# Fitting a nanobody to Cas2

We start with a nanobody of 120 residues, lying across the β-sheet of its target, the CRISPR-associated endoribonuclease Cas2 from an unclassified Thermoplasma. Every structure and binding effect we discuss is computed, and none has been measured.

Here is the target: MYAILVYDVDEKRVSKINKYLKRYLIWVQNSVFEGEITDALLNEMMEGLDERLEEGDSVILYKFKTKGYVDRFIIGEKRDLNVI

And here is the starting design: QVQLQESGGGLVQPGGSLRLSCAASGSDISNAIVGWYRQDPGKGRELVALIISGDRAFYAGSVKGRFTISRDNAKNTVYLEMSSLKPEDTAVYYCNAVDPHPSGRFQEFWGQGTQVTVSS

Computed backbone of the complex, before any changes:
Amino acid sequence: MYAILVYDVDEKRVSKINKYLKRYLIWVQNSVFEGEITDALLNEMMEGLDERLEEGDSVILYKFKTKGYVDRFIIGEKRDLNVI
Amino acid sequence: QVQLQESGGGLVQPGGSLRLSCAASGSDISNAIVGWYRQDPGKGRELVALIISGDRAFYAGSVKGRFTISRDNAKNTVYLEMSSLKPEDTAVYYCNAVDPHPSGRFQEFWGQGTQVTVSS
Repeated sequence: MYAILVYDVDEKRVSKINKYLKRYLIWVQNSVFEGEITDALLNEMMEGLDERLEEGDSVILYKFKTKGYVDRFIIGEKRDLNVI
Repeated sequence: QVQLQESGGGLVQPGGSLRLSCAASGSDISNAIVGWYRQDPGKGRELVALIISGDRAFYAGSVKGRFTISRDNAKNTVYLEMSSLKPEDTAVYYCNAVDPHPSGRFQEFWGQGTQVTVSS
């Protein structure tokens, strides 16, 4: 599958989060990462990312199947502005 | 403050075409992740098309081959060209922009929506 990840973390933690995500995905710009990834590696990445997130942080994950299907997930602090 | 204004919705017959526009003001969205979503009453929003940096586009399977997302950075506008429209494409269509920042924060903006109705 293809994944696009965008994060929202405190600027003092940006380097740490970037260093972690570079193990799995390609840095595009700013807080945006993307690349091909297996389900198993995606789950591993998200588990480790969850351990590194703190209160007030957020992550948006876009997942694309090889046939062009798209899903969107939000992880972290509640942001109800994306639903209705 | 960023504002997104959708336009181009309306009533169209099956097989018809429409072009939706999402014009942004208050900030440049040329590096933003921009998506078109649609929503039936009482349901969650479905992502139908996404455009990211380098004008790379991604589509839901239900619209692939029929819808085209594009960006005109000079006009600070994202388009959704819809063709071969079907009754199941009837929905309110929303534009969404996620603007990531170098500081590690992002901002997310939604438009007010534009109604698309496909009916004979």

Numbering runs sequentially along each chain, without an antibody scheme. The binder's I33 in CDR1 and L50, I52 and F58 in CDR2 cover a hydrophobic patch formed by target Y2, I4, V32, Y62 and F64. CDR3 lays F106 against target V6, Y7, D8 and I60. Around this core, binder R56, R105 and E108 form salt bridges with target E34, D8 and R72, respectively.

Each mutant is built from the best design so far, which we call the working design, and compared with it.

## 1. P100→L

Binder P100, in CDR3, rests against target V32. With leucine here, predicted affinity is about unchanged, so we keep proline.

Leucine still meets V32. Binder S103 gains target E11, but binder P102 leaves target N30, and the backbone hydrogen bond from binder G104 to target V9 disappears. These changes may roughly cancel.

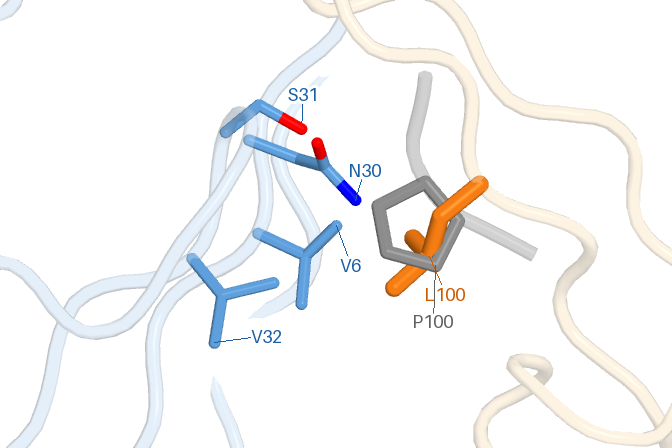
P100→L near target N30 and V32, with the old side chain gray, the new one orange and target residues blue. Here and below, any dashes link polar atoms that lie close in one sampled model; a bond that most other predictions lack is treated as absent in the text.

## 2. F58→Y

Now we add a hydroxyl to binder F58, whose ring touches target Y2, I4 and F64. Predicted affinity falls, and phenylalanine stays.

The binder shifts, and tyrosine retains only I4. Binder Y37 also loses target R72, and binder L50 loses target F64. A polar hydroxyl is probably awkward to accommodate on this hydrophobic patch.

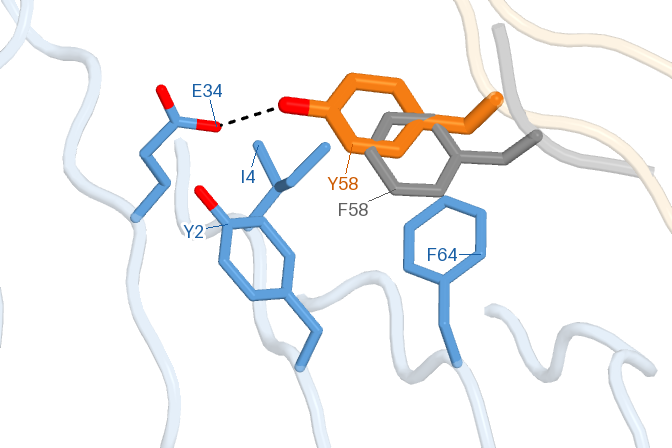
F58→Y beside target Y2, I4 and F64.

## 3. N31→E

Binder N31, in CDR1, only grazes target Q29. Glutamate leaves predicted affinity about level and is not carried forward.

It too grazes Q29, but the pose moves. Binder K64 reaches target Y69, while binder Y37 and L47 lose target R72 and V70, respectively. Apparently these framework contacts can be traded at little cost.

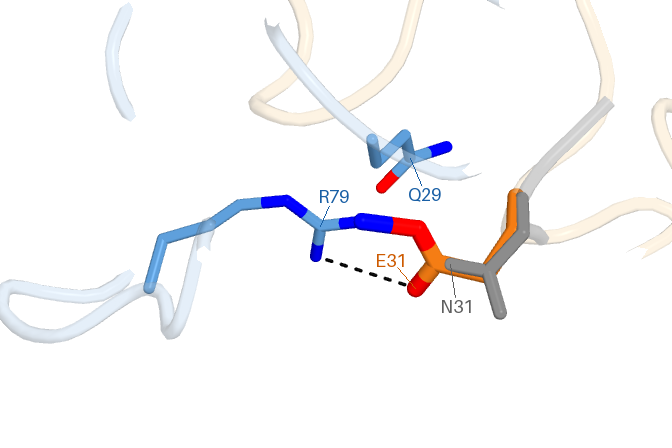
N31→E near target Q29 and R79, with the old binder overlaid on the new pose.

## 4. D99→I

Binder D99, in CDR3, has no lasting contact with the target. When it becomes isoleucine, predicted affinity rises, and this mutant becomes the working design.

Isoleucine makes no lasting contact either, although binder I33 now reaches target V6. The effect seems indirect: a branched, uncharged side chain may favor a loop shape that seats the binder better.

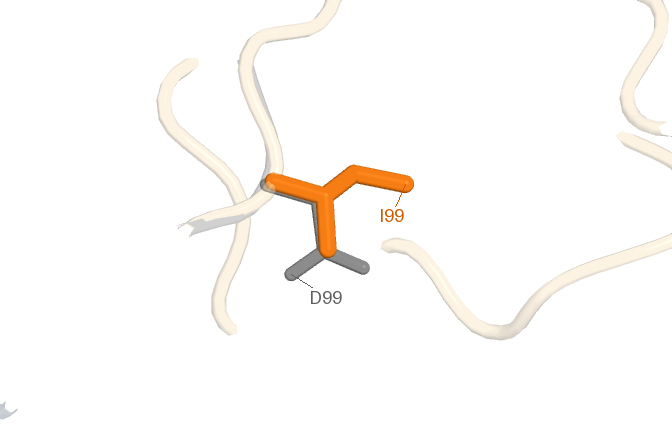
D99→I, with no target residue close enough to draw.

## 5. L50→S and Y59→A

In CDR2, binder L50 lies against target Y62 and F64, while binder Y59 brushes target G68 and V70. Shrink both, and predicted affinity falls sharply. We keep neither mutation.

There is no reliable pose to inspect. Replacing leucine with small, polar serine plausibly leaves a gap against the target's aromatic rings, but alanine may contribute too.

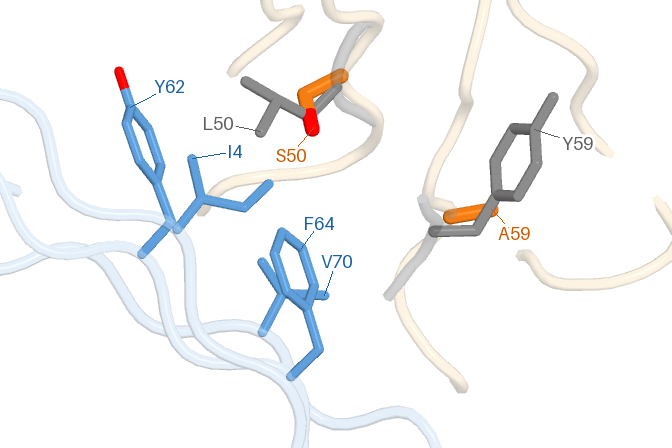
L50→S and Y59→A overlaid on the earlier pose, near target Y62, F64 and V70.

## 6. E108→D

Here we shorten binder E108, the CDR3 salt-bridge partner of target R72. Predicted affinity holds steady, and the working design retains glutamate.

Aspartate makes the same bridge, suggesting that this charge pair tolerates a little variation in reach.

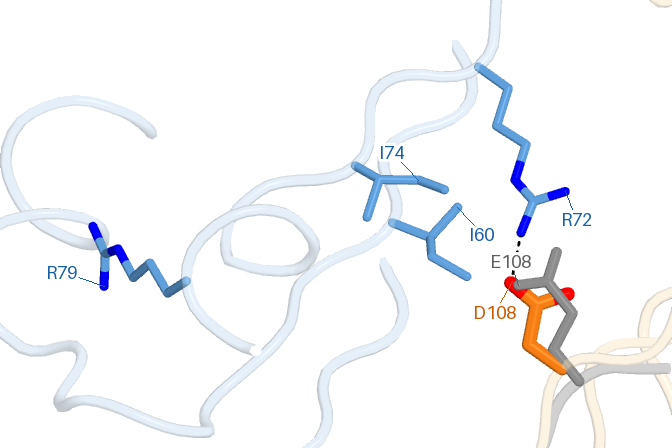
E108→D beside target I60 and R72.

## 7. P100→R

We return to binder P100, against target V32, and try arginine. The result is a large fall in predicted affinity, so proline remains.

The binder can no longer be placed with confidence. Since leucine is tolerated, losing the proline ring is unlikely to be the whole explanation. More likely, a long, charged side chain fits poorly against valine.

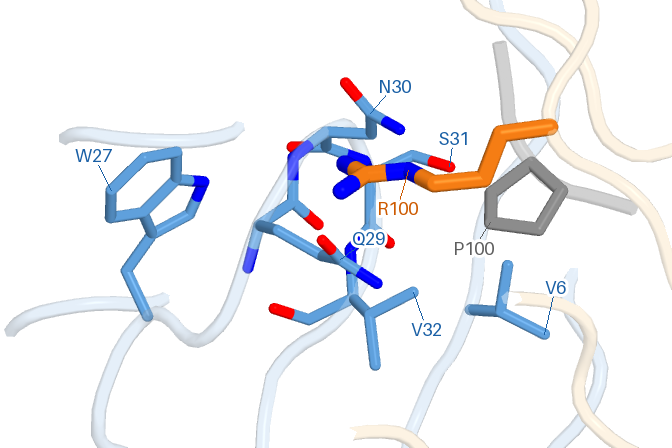
P100→R overlaid on the earlier pose, near target N30 and V32.

## 8. D55→G and S103→T

Binder D55, in CDR2, has no stable target partner, and binder S103, in CDR3, skims target V9, E11 and V14. With glycine and threonine in their places, predicted affinity falls steeply, and we discard the pair.

No dependable pose emerges, and the light original contacts don't explain the loss. Glycine's flexibility or threonine's branching could alter a loop, but we cannot separate them.

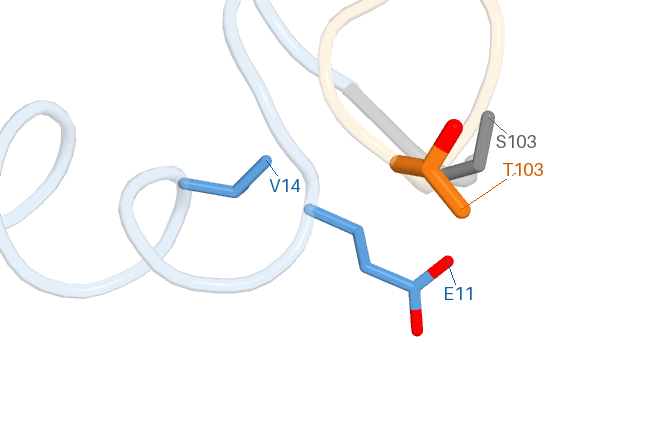
S103→T near target E11 and V14.

## 9. R105→Y and E108→W

This mutant puts aromatic rings at binder R105 and E108, which pair with target D8 and R72. Predicted affinity falls a long way, leaving the working design as it is.

We get no trustworthy arrangement of the complex. Neither new side chain can form a salt bridge, so lost charge pairing is a reasonable explanation, perhaps compounded by bulk.

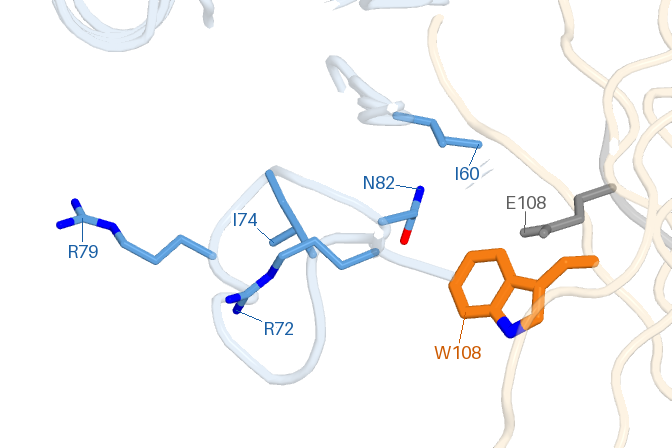
E108→W near target I60, R72 and I74.

## 10. H101→R and Q107→D

Both positions belong to the binder's CDR3: H101 lightly touches target N30, and Q107 has no persistent partner. Together the mutations make predicted affinity rise, and both enter the working design.

Arginine still only brushes N30, aspartate finds no steady partner, and binder P102 loses its contact with N30. The contacts don't account for the gain. Loop shape or longer-range electrostatics might, through either mutation.

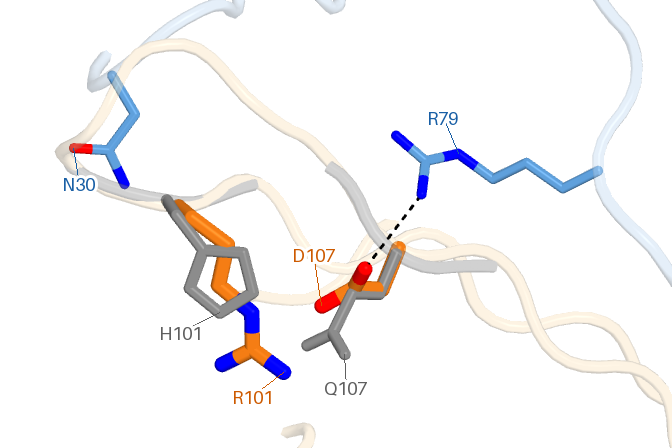
H101→R and Q107→D with target N30 and R79.

## 11. S103→N and R105→K

Staying in CDR3, binder S103 skims target V9, E11 and V14, while binder R105 lies against target D8 and V9 and bridges to D8. With asparagine and lysine, predicted affinity rises. We carry both forward.

N103 now rests against target E11. K105 preserves the salt bridge, hydrogen-bonds to the backbone of target V9, and uses its own backbone to bond with target S31. Binder P100 exchanges a backbone hydrogen bond to target N30 for packing against it. The loop seems to fit this polar edge better, though neither mutation can claim the credit alone.

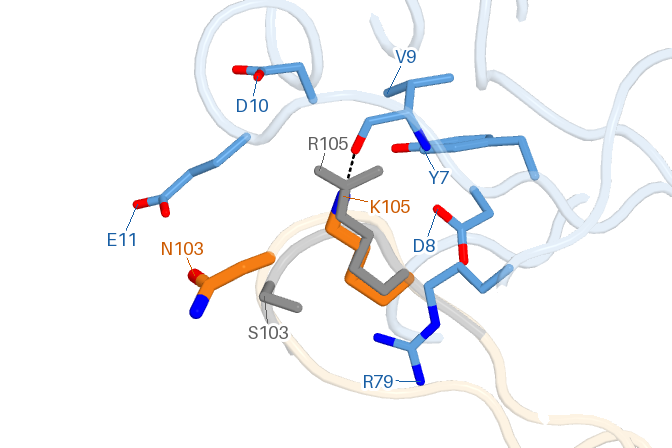
S103→N and R105→K near target D8, V9 and E11.

## 12. F58→M and D107→N

Binder F58 covers target Y2, I4 and F64, whereas binder D107 makes no regular contact. Changing them to methionine and asparagine barely moves predicted affinity, so neither is adopted.

Methionine reaches the same partners, suggesting that a flexible hydrophobic chain can stand in for the ring. Elsewhere, binder W110 gains target L81 as binder N103 loses target E11.

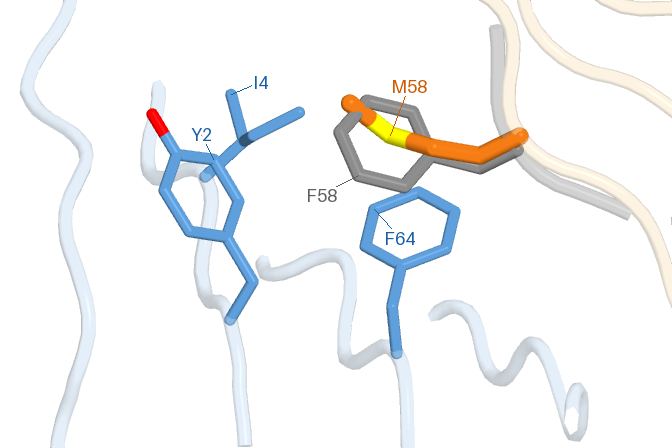
F58→M beside target Y2, I4 and F64.

## 13. Y59→L

Binder Y59 makes glancing contact with target G68, Y69 and V70. Predicted affinity is much the same with leucine, and we retain tyrosine.

Leucine grazes only V70, while binder F106 gains packing and a backbone hydrogen bond with target K78. The ring at position 59 appears dispensable, which points tentatively toward L50→S as the trouble in mutant 5.

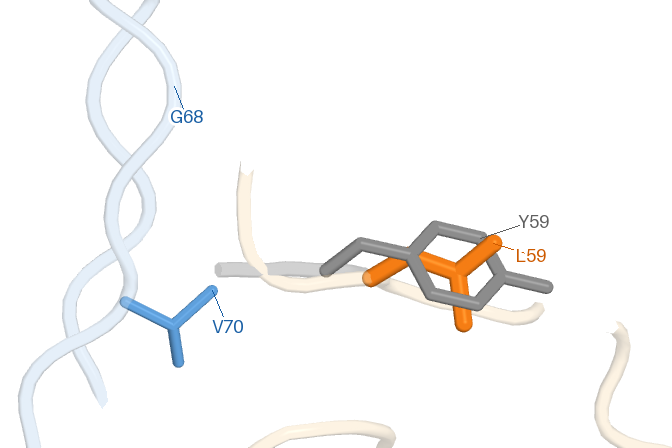
Y59→L near target G68 and V70.

## 14. S53→Y and F106→R

Binder S53, in CDR2, just reaches target V28 and Q29. Binder F106 nestles among target V6, Y7, D8, S58 and I60, with a backbone hydrogen bond to D8. Substituting tyrosine and arginine brings a steep fall in predicted affinity, and we keep neither.

The binder's position becomes uncertain. Burying a charge against valine and isoleucine is probably costly, although the larger residue at 53 could also interfere.

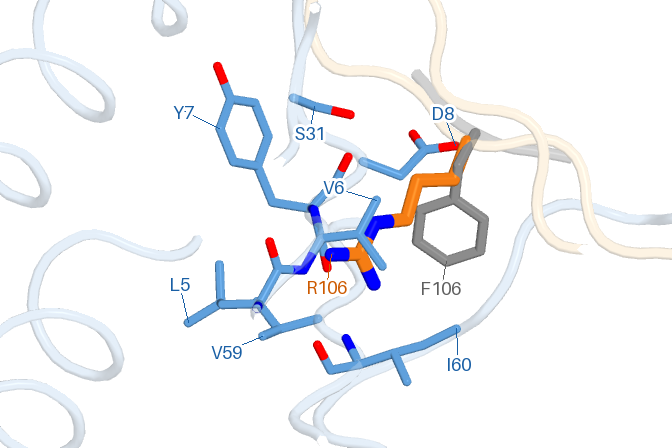
F106→R overlaid on the earlier pose, among target V6, Y7, D8 and I60.

## 15. Y59→M and F106→E

Now binder Y59, skirting target G68 to V70, becomes methionine, and glutamate replaces binder F106 against target V6, D8, I60 and their neighbors. Predicted affinity falls heavily, and the working design stands.

Again no convincing pose appears. Position 59 has already tolerated leucine, so suspicion rests on glutamate, which would remove the ring and put negative charge beside target D8. Both charges now look unsuitable at 106, though neither is tested alone.

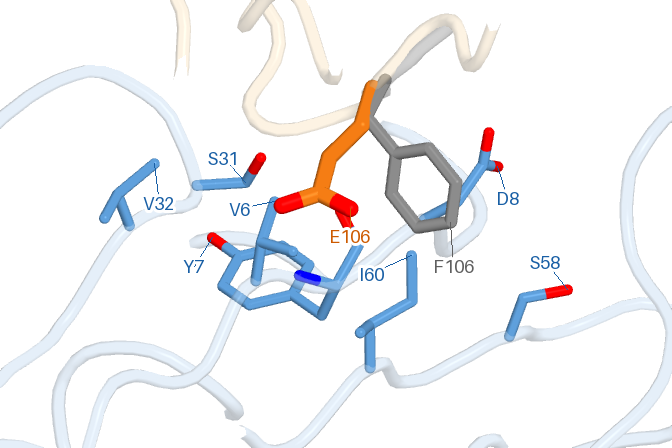
F106→E overlaid on the earlier pose, among target V6, D8, S58 and I60.

## 16. I33→F and F58→L

Binder I33 touches target V6, V32 and Y62, and binder F58 spans target Y2, I4 and F64. When the first gains a ring and the second loses one, predicted affinity falls. We set this mutant aside.

F33 keeps its partners and adds I4, but L58 holds only F64. Binder N31 loses its backbone hydrogen bond to target Q29, and binder P100 leaves target N30. Extra bulk at 33, reduced reach at 58, or both could be responsible.

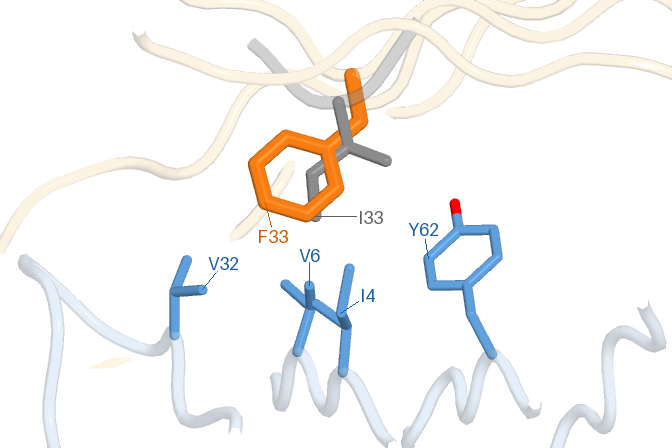
I33→F among target I4, V6, V32 and Y62.

## 17. N31→G and R101→A

In the working design, binder N31 hydrogen-bonds to target Q29 through both backbone and side chain, and binder R101 brushes target N30. Trimming them makes predicted affinity fall, so both stay as they are.

Glycine retains only the backbone bond, alanine still grazes N30, and binder P100 loses its packing there. The missing side-chain bond may matter, but so may losing arginine.

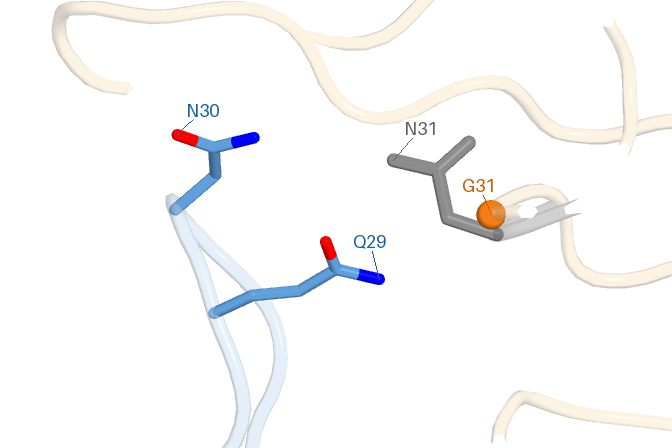
N31→G beside target Q29 and N30.

## 18. I33→Y

Here binder I33, against target V6, V32 and Y62, changes alone to tyrosine. Predicted affinity falls, and isoleucine remains.

Tyrosine touches target I4 and V32 and hydrogen-bonds to target E34, but gives up V6 and Y62. Binder F106 gains target K78. As in mutant 16, binder N31 loses its backbone bond to target Q29, and binder P100 leaves target N30. That repetition suggests a ring at 33 pushes neighboring loops out of place.

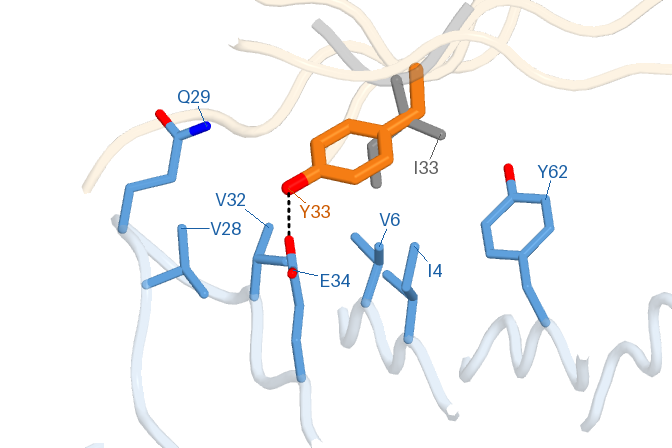
I33→Y among target I4, V6, V32, E34 and Y62.

## What this target wants

The best design overall is mutant 11: QVQLQESGGGLVQPGGSLRLSCAASGSDISNAIVGWYRQDPGKGRELVALIISGDRAFYAGSVKGRFTISRDNAKNTVYLEMSSLKPEDTAVYYCNAVIPRPNGKFDEFWGQGTQVTVSS

It carries D99→I, H101→R, S103→N, R105→K and Q107→D. Its predicted affinity is far above that of the starting design, and its interface is modelled with moderate confidence.

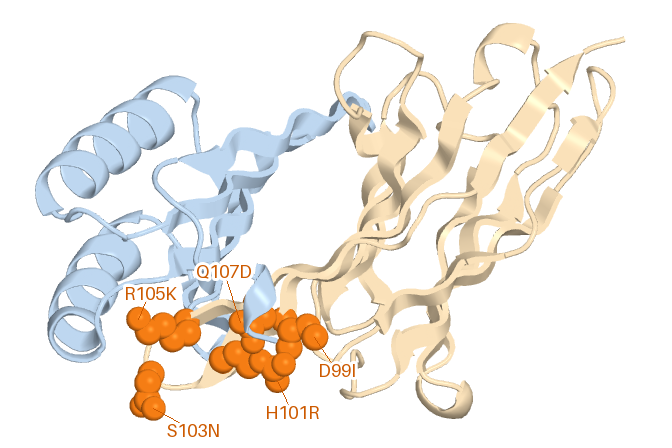
The final complex, with the target pale blue, the binder pale orange and side chains that differ from the start as orange spheres.

So what do the predictions favor? First, a closely fitted hydrophobic face against the target's sheet. On the binder, that means isoleucine at 33, leucine at 50, phenylalanine or perhaps methionine at 58, proline or leucine at 100, and phenylalanine at 106.

Second, they favor complementary polar groups around that face: a positive residue at binder 105 for target D8, an acidic one at binder 108 for target R72, and, less certainly, asparagines at binder 31 and 103 for target Q29 and E11. Every retained mutation lies in CDR3 and leaves the hydrophobic contact residues in place.

Finally, the predictions disfavor aromatic bulk at binder 33, tyrosine at 58 and arginine at 100. On the evidence of paired mutations, they also argue against a small polar residue at 50, replacing both CDR3 salt bridges with aromatic rings, and putting either charge at 106.